# Designing a minibinder against an autophagy-related protein from Sar

A leucine on a strand of the target marked the middle of this site, offering both a backbone for hydrogen bonding and a nonpolar side chain for a binder to lean on. The target was an autophagy-related protein from Sar, possibly a single domain of it, and the binder was a 64-residue miniprotein. All structures and binding outcomes described here were predicted by computer, and none was measured.

Target sequence: MPSLKDEVSFENRVAETHKIRSKYPNRIPVVCERANRSNLPIIEKKKFLVPMNMLVGEFKFILHQHINQSAYGSNMKLFRERTIYLFVNNIVPKTGLLMQDLYEMYKDEDGYLYMEYSCESCLG

Starting binder: MKKKPPTNVSVYPKDLEESLEILESLKGKVDEEELDEAIKELKKFSKENPDEDFPFAFRFRVVN

Structure prediction before any mutation:
């Protein structure tokens, strides 16, 4: 599955995030994609506008539900209640941080915060 | 020894219909300013992007 960076030019991604931040100033634009070689389902709905004051742990919870819902109708083995790890810049972020904190630390030059999910605790 | 944690509800609705159902179910149960802001954001996005996936995660503080 092509990544957002493969599908949309840098210039257009910058324009998107600039518009988003202007229109929704209390939200962080997040893109969450599957880590390479993970056997988890690919989520088609990978863009999120999250409240800046949402905890990382709260976002992890909703993403976990979203990934499991995407797997429900597939031929893959049932992944409900499987451990899913989130990564930012190849590290697992502390769940007590705010999403705004992650944004300030790790936002891309295009203005999106990029995250990955995997069933493994270490990207390999 | 542990304090009761703050109670919040966090959701990522799949579309406008689910968003409206969830927001209606939360009336009187969560902070009204946050709920009103969410409704405003929903209407604004839906008007501008009628056929797109809804990208919003919501977080509401539970009241009472």
């Amino acid at each position: 599955m092509p990544s957002l960076k493969d599908e949309v030019s840098f210039e257009n991604r910058v324009a998107e995030t600039h518009k988003i931040r202007s229109k929704y100033p209390n939200r962080i634009p997040v893109v969450c994609e599957r880590a390479n070689r993970s056997n988890l389902p690919i989520i088609e709905k990978k863009k999120f506008l999250v409240p800046m004051n949402m905890l990382v742990g709260e976002f992890k919870f909703i993403l976990h539900q979203h990934i499991n819902q995407s797997a429900y109708g597939s031929n893959m083995k049932l992944f409900r209640e499987r451990t899913i790890y989130l990564f930012v810049n190849n590290i697992v972020p502390k769940t007590g941080l705010l999403m705004q904190d992650l944004y300030e630390m790790y936002k891309d030059e295009d203005g999106y915060l990029y995250m990955e999910y995997s069933c493994e605790s270490c990207l390999g | 020894m542990k304090k009761k944690p703050p109670t919040n509800v966090s959701v990522y609705p799949k579309d406008l219909e689910e968003s409206l159902e969830i927001l209606e179910s939360l009336k009187g149960k969560v902070d009204e300013e946050e709920l009103d802001e969410a409704i405003k954001e929903l209407k604004k996005f839906s008007k501008e992007n009628p056929d797109e996936d809804f990208p919003f995660a919501f977080r509401f503080r539970v009241v009472n």

That leucine was target L49. The binder's second strand paired with it through the backbones of P55 and A57, while binder F56 lay against its side chain. On the binder's second helix, E41 and E48 formed salt bridges with target R27 and K23, respectively, and on the second strand R59 formed one with target E58. Each variant was made from the running best and compared with it.

## 1. F56L

F56L was predicted to bind worse than the starting design. On the binder's second strand, F56 had rested against target Y24, R27 and L49. The leucine variant could not be placed reliably, so its contacts were unknown. The larger ring may have been needed to steady this version of the interface, and it was retained.

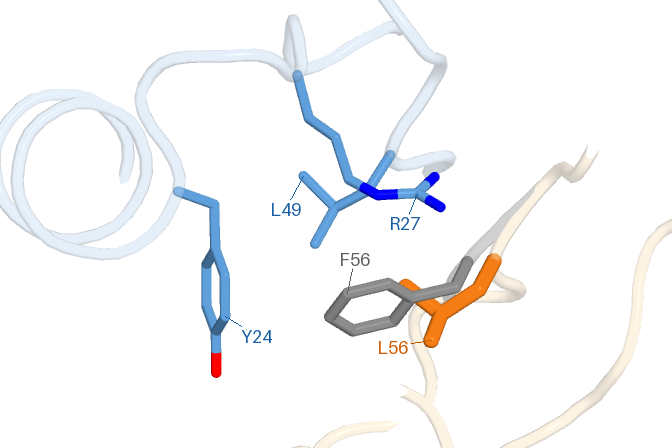
Binder change F56L beside target Y24, R27 and L49, with the old side chain in gray, the new one in orange and target residues in blue. Only one of the repeated predictions is pictured each time, with dashes for its possible hydrogen bonds; only those that persist from model to model count as bonds in the text.

## 2. Y12D

With Y12D, predicted binding was far weaker, and the change was dropped. Binder loop residue Y12 had hydrogen-bonded to the backbone of target K47 and covered target F48, I62 and H66. No dependable bound arrangement emerged with aspartate. A short, charged side chain was probably a poor substitute for a ring on this largely nonpolar patch.

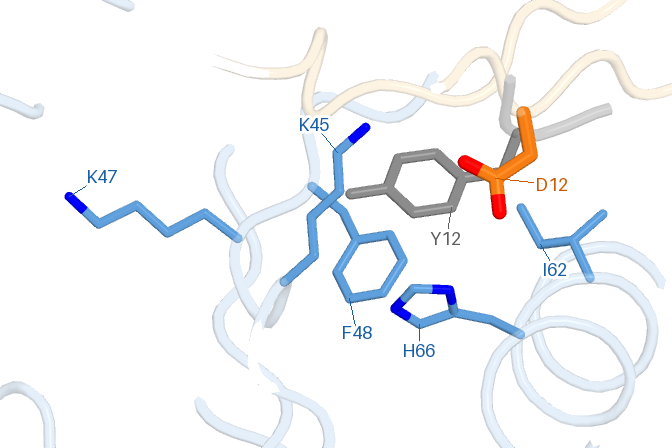
Y12D laid onto the earlier design's pose, with target K45, K47, F48, I62 and H66.

## 3. E41Y

E41Y was predicted to impair binding severely. Binder E41 had reached from the second helix to touch target Y24 and form a salt bridge with target R27. Tyrosine could not supply that negative charge, a plausible cause of the loss, although the variant's position on the target was too uncertain to check. The starting design remained the running best.

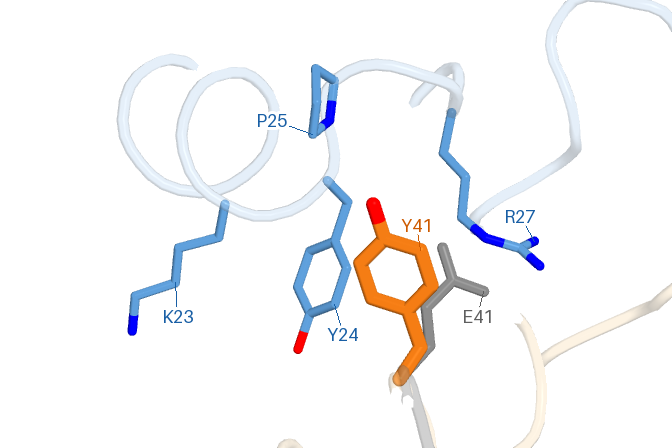
E41Y superimposed on the earlier design's pose, near target K23, Y24, P25 and R27.

## 4. P55N

The modelled interface improved with P55N, which became the running best. Proline, on the binder's second strand, had touched target L49 and paired with its backbone. Asparagine kept that pairing, extended it to target K47, added hydrogen bonds to the backbones of target K45 and K47, and lay against target F48. Proline has no backbone NH to donate, so replacing it probably let the strands pair more fully.

Contacts also shifted elsewhere. Binder N8 met target E58 and I62, and binder F45 met target L49, while binder Y12 left target F48, I62 and H66.

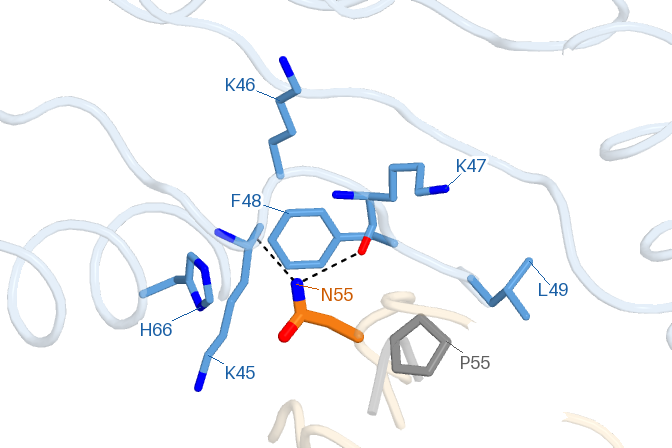
P55N with target K45, K46, K47, F48, L49 and H66.

## 5. E32K

E32K left predicted binding about the same and was not adopted. This position on the binder's second helix made no lasting contact with the target as either glutamate or lysine, which may explain why even a reversal of charge mattered little.

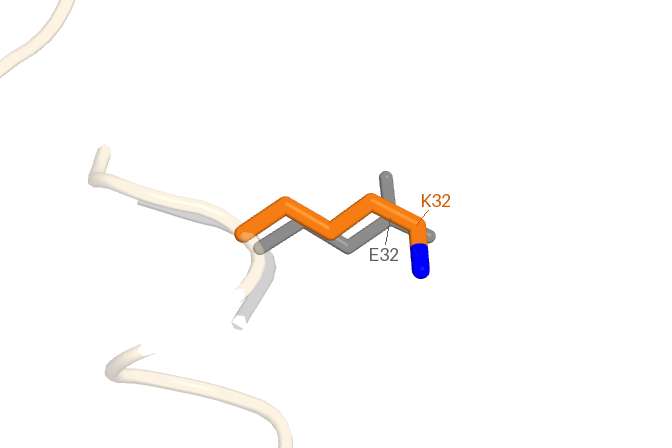
E32K on the binder, with no target residue close enough to be drawn.

## 6. P6N+E41Y+F54H

The P6N+E41Y+F54H variant was expected to be a weaker binder and was set aside. On the binder's first strand, position 6 lost its faint contact with target E58. Binder Y41 leaned on target Y24 but gave up the salt bridge to target R27. In the loop before the binder's second strand, H54 occupied the same pocket as F54, among target E16, I20, K47, F48, L49 and Y112, and added a hydrogen bond to that tyrosine.

Binder F45 also lost its packing against target L49, as did binder R59 against target E58. The missing salt bridge or a more polar ring in the pocket could have been costly, but their effects could not be separated.

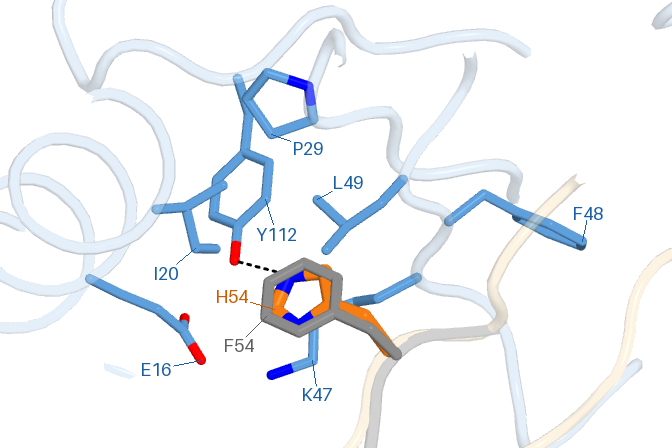
F54H among target E16, I20, P29, K47, F48, L49 and Y112.

## 7. N55L

Predicted binding was essentially unchanged by N55L, so asparagine stayed. Leucine lost the side-chain hydrogen bonds but preserved backbone pairing with target K47 and L49, and it lay against target K45, F48 and H66. Binder F56 meanwhile lost touch with target Y24. That such different side chains fared alike suggested that the earlier gain here came mainly from the backbone pairing they shared.

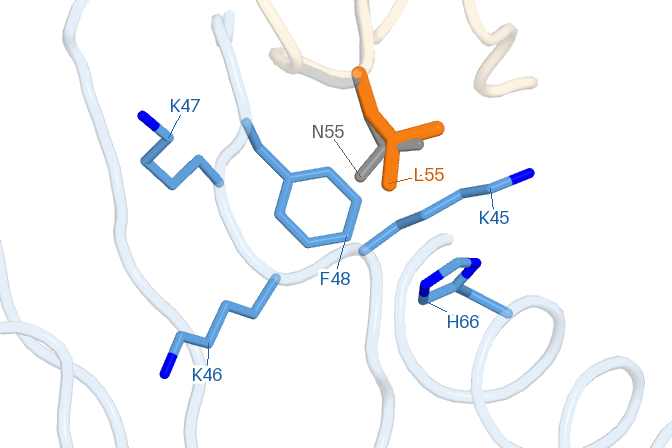
N55L beside target K45, K46, K47, F48 and H66.

## 8. F54D

The modelled interface deteriorated sharply with F54D, and the change was rejected. Binder F54 had filled the pocket lined by target I20, F48, L49 and Y112, along with E16 and K47. The aspartate variant had no trustworthy placement. Burying a carboxylate among nonpolar groups and near a glutamate would probably be costly, on top of losing the ring's packing.

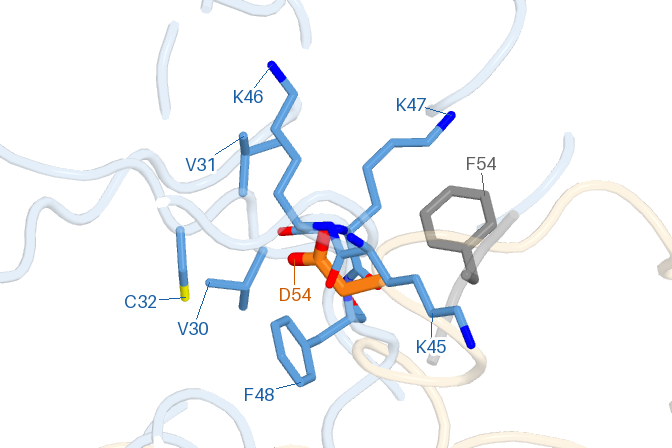
F54D laid onto the earlier design's pose, with target V30, V31, C32, K45, K46, K47 and F48.

## 9. E52R+D53Q+A57Y

Together, E52R+D53Q+A57Y made predicted binding much weaker, and none was kept. Binder loop residues E52 and D53 had both sat near the like charge of target E16, but D53 had also formed a salt bridge with target K47. Binder A57 had made backbone hydrogen bonds to target R27 and L49, with its methyl group against target V50 and M54.

The variant could not be positioned with confidence. A bulky tyrosine may have crowded the paired strands, or the lost salt bridge may have mattered, but no single change could be blamed.

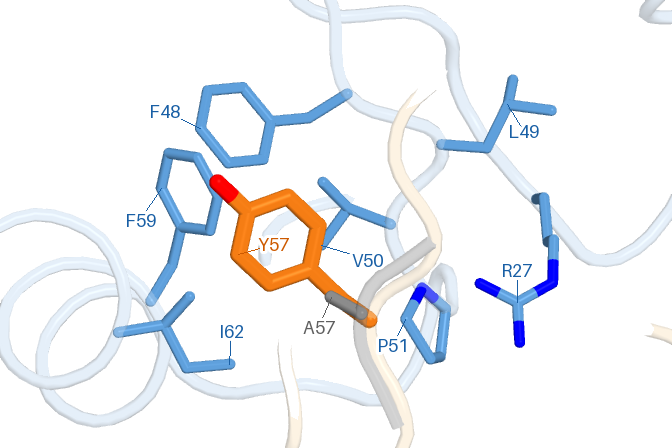
A57Y superimposed on the earlier design's pose, with target residues including R27, L49, V50, F59 and I62.

## 10. P6V+T7I+E32K

P6V+T7I+E32K was predicted to bind better, and all three changes entered the running best. Binder V6 only grazed target E58, as proline had, and binder positions 7 and 32 had no persistent target contact before or after. The contacts therefore did not explain the gain.

Valine and isoleucine favor strand conformations and may have steadied the binder's first strand. That would fit the neutral result of E32K alone, though neither strand change was tested separately.

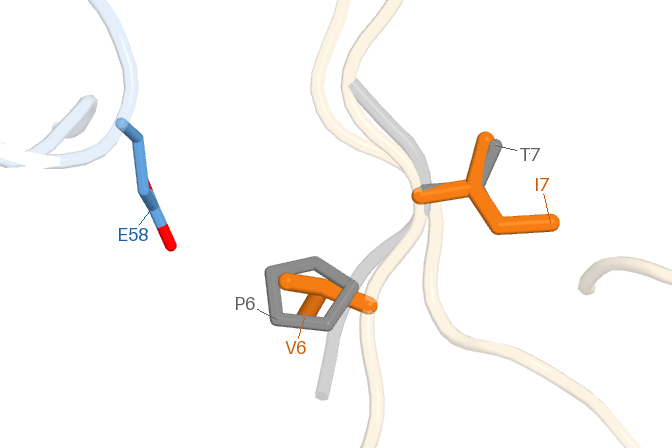
P6V and T7I near target E58.

## 11. F56L

On the new running best, F56L was predicted to improve binding and was carried forward. Binder F56 had contacted target R27 and L49, whereas leucine touched only L49. Elsewhere, binder loop residue N49 gained hydrogen bonds to target K23 and Y24, perhaps because the smaller side chain let it approach.

The same change had weakened predicted binding in the starting design. The fuller strand pairing acquired since then may have made the ring dispensable, a reminder that a substitution's effect depends on the surrounding sequence.

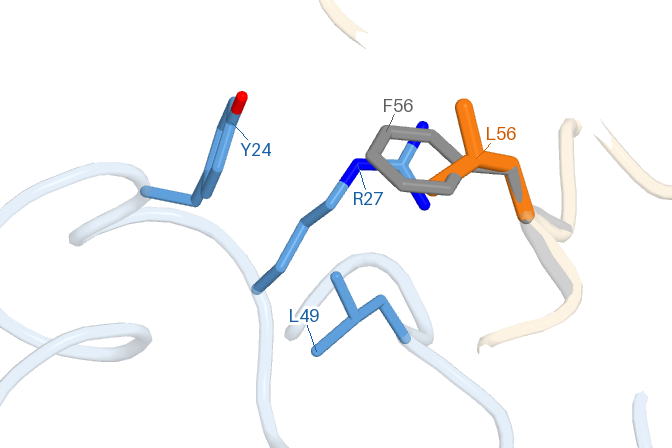
F56L with target Y24, R27 and L49.

## 12. Y12Q+N49L+A57L

Predicted binding was weaker with Y12Q+N49L+A57L, and the running best stood. Binder Q12 touched target K45 as tyrosine had. Binder L49 traded the hydrogen bonds to target K23 and Y24 for contact with target K19. Binder L57 kept alanine's interactions and reached further, to target F59 and I62.

Binder N8 also met target M54, binder S10 hydrogen-bonded to target H66, and binder E52 formed a salt bridge with target K47. Added contacts thus did not ensure a better prediction. The lost hydrogen bonds may have outweighed them, but that change was not isolated.

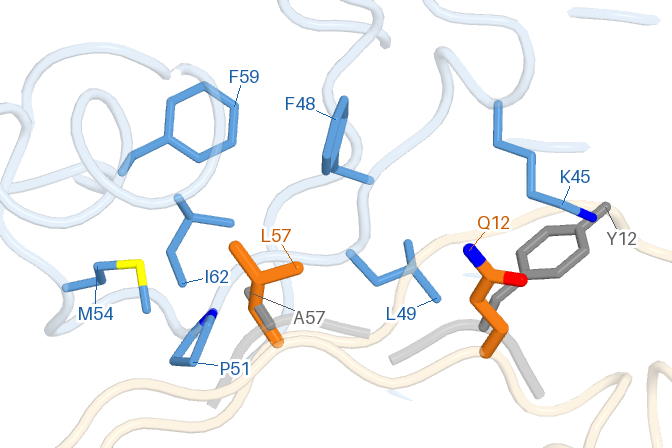
A57L and Y12Q with target residues including K45, L49, M54, F59 and I62.

## 13. N8Y

N8Y was predicted to bind about as well as the running best and was not kept. On the binder's first strand, asparagine had lain against target E58 and I62. Tyrosine held those contacts, reached target F61 and hydrogen-bonded to target E58, while binder R59 stopped packing against that glutamate. The gains may have been offset by the cost of accommodating a large ring with a polar tip.

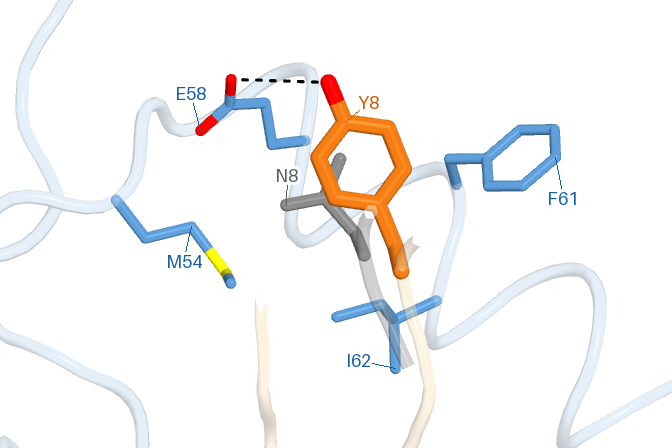
N8Y beside target M54, E58, F61 and I62.

## 14. E52P

The modelled interface was neither better nor worse with E52P, so glutamate remained. Binder E52 had only brushed target K19 from its loop, and proline made no stable contact. Binder S10 and E48 gained hydrogen bonds to target H66 and Y24, respectively, and binder L56 reached target R27, but binder N49 lost its bond to target K23. These rearrangements appeared to balance out.

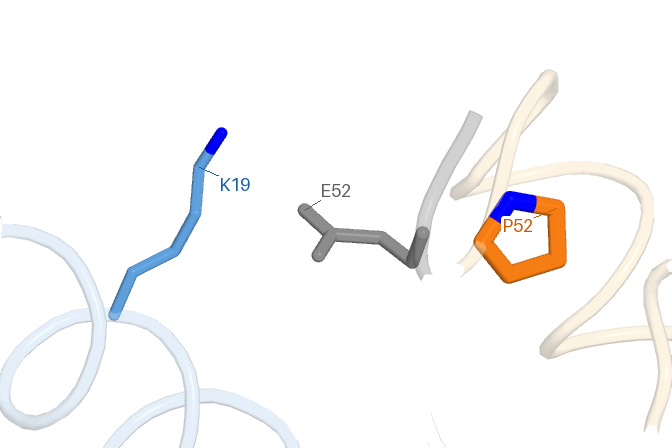
E52P near target K19.

## 15. N8L

N8L gave stronger predicted binding and joined the running best. Leucine kept asparagine's contacts with target E58 and I62 and added target F61 on the same helix. Binder L56 gained contact with target R27, while binder R59 lost its packing against target E58.

Tyrosine had reached the same target residues without benefit, so touching F61 was not sufficient. A compact, fully nonpolar side chain probably suited this hydrophobic helix face better.

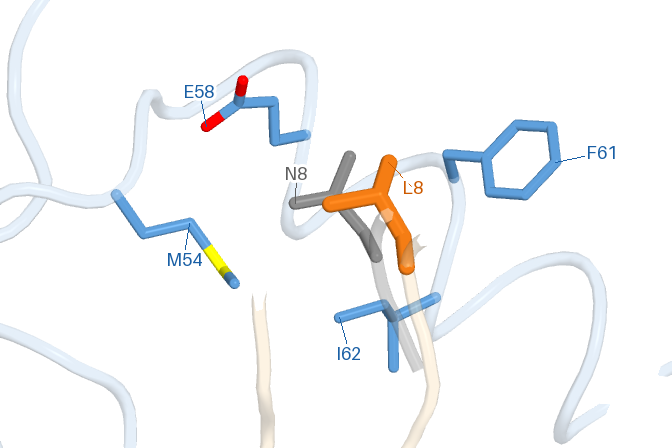
N8L beside target M54, E58, F61 and I62.

## 16. E41I+E52I+L56F

E41I+E52I+L56F was predicted to impair binding and was discarded. Binder I41 lost the salt bridge to target R27 and only skimmed target Y24. Binder I52 settled against target K19 and I20, binder F56 touched target R27 and L49 as leucine had, and binder F54 gained target P29.

Every variant that replaced binder E41 had fared worse, which pointed to the salt bridge. However, this one also undid the favorable F56L change, so the cause may have been shared.

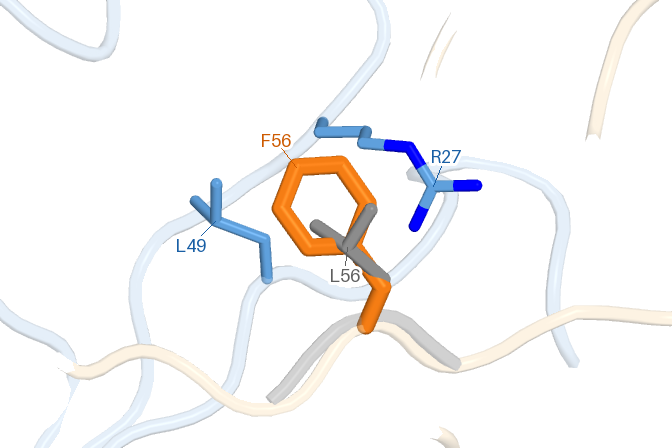
L56F with target R27 and L49.

## 17. D53H

D53H made no clear difference to predicted binding and was not adopted. The binder's loop aspartate had formed a salt bridge with target K47, which histidine scarcely reached. That charge pair apparently contributed little, as is common when water can compete for both partners.

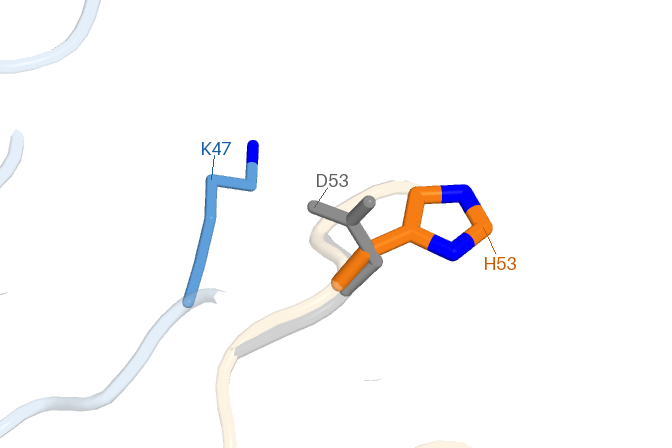
D53H near target K47.

## 18. N55L

Tried on the current running best, N55L again left predicted binding level, and asparagine was retained. Leucine exchanged the side-chain hydrogen bonds to the backbones of target K45 and K47 for packing against target K45, F48 and H66. Backbone pairing with target K47 and L49 survived, supporting the inference that it mattered more than either side chain.

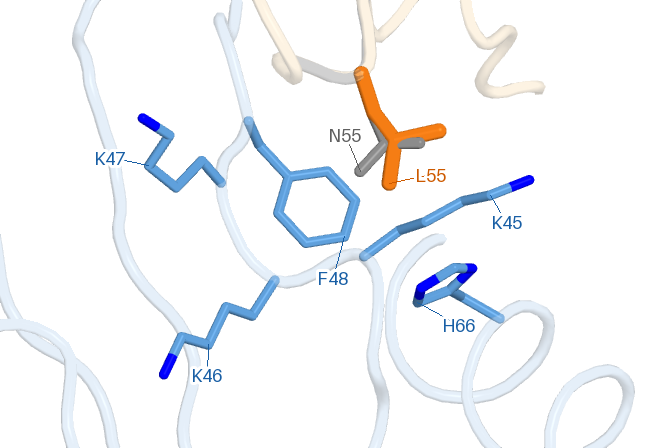
N55L with target K45, K46, K47, F48 and H66.

## 19. D53E

The D53E variant was expected to be a comparable binder and was not taken up. Glutamate preserved the negative charge in the binder's loop, yet the salt bridge to target K47 gave way to a marginal contact. As with histidine, the bridge seemed dispensable.

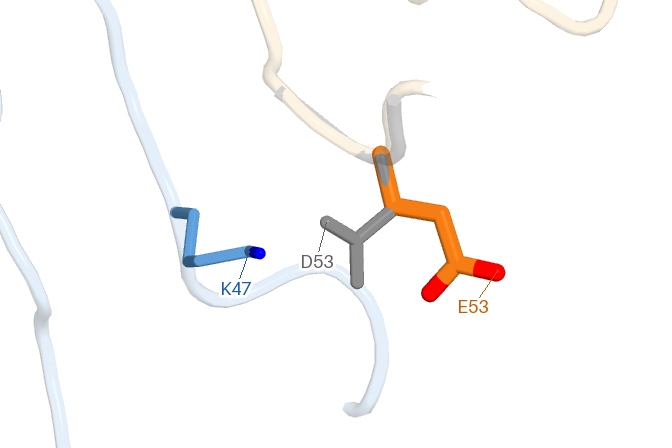
D53E near target K47.

## The final design

The best design overall came from variant 15 and carried P6V+T7I+N8L+E32K+P55N+F56L. It was predicted to bind far better than the start, and its interface was modelled with confidence.

Final binder: MKKKPVILVSVYPKDLEESLEILESLKGKVDKEELDEAIKELKKFSKENPDEDFNLAFRFRVVN

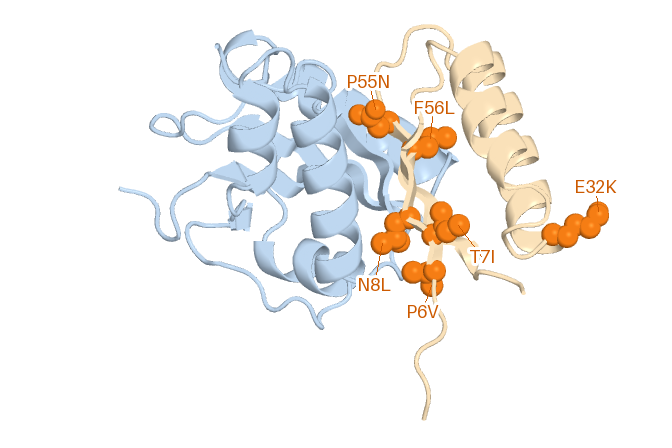
The whole final complex, with the target in pale blue, the binder in pale orange and the side chains that differ from the start as orange spheres.

## What this target wants from a binder

The predictions favored a binder strand paired with the backbone of target K47 and L49, through binder positions 55 and 57. Asparagine outperformed proline at 55, and leucine served about as well. Alanine sufficed at 57, where larger residues appeared only in combined variants that fared worse.

Around that strand, the predictions favored hydrophobic side chains: binder F54 in the pocket by target I20, F48, L49 and Y112, and binder L8 against target F61 and I62. Binder F45 and L56 covered target L49, though leucine was preferred at 56 only after other changes were in place.

Among polar contacts, the predictions best supported an acidic residue at binder position 41, facing target R27. The final model also had binder N49 hydrogen-bonded to target K23 and Y24, and untested salt bridges from binder D15 to target K45 and from binder R59 to target E58. Binder position 53 tolerated both single replacements tried.

The predictions argued against putting aspartate in place of a ring seated on nonpolar surface, removing the charge opposite target R27, or interrupting the strand pairing with proline.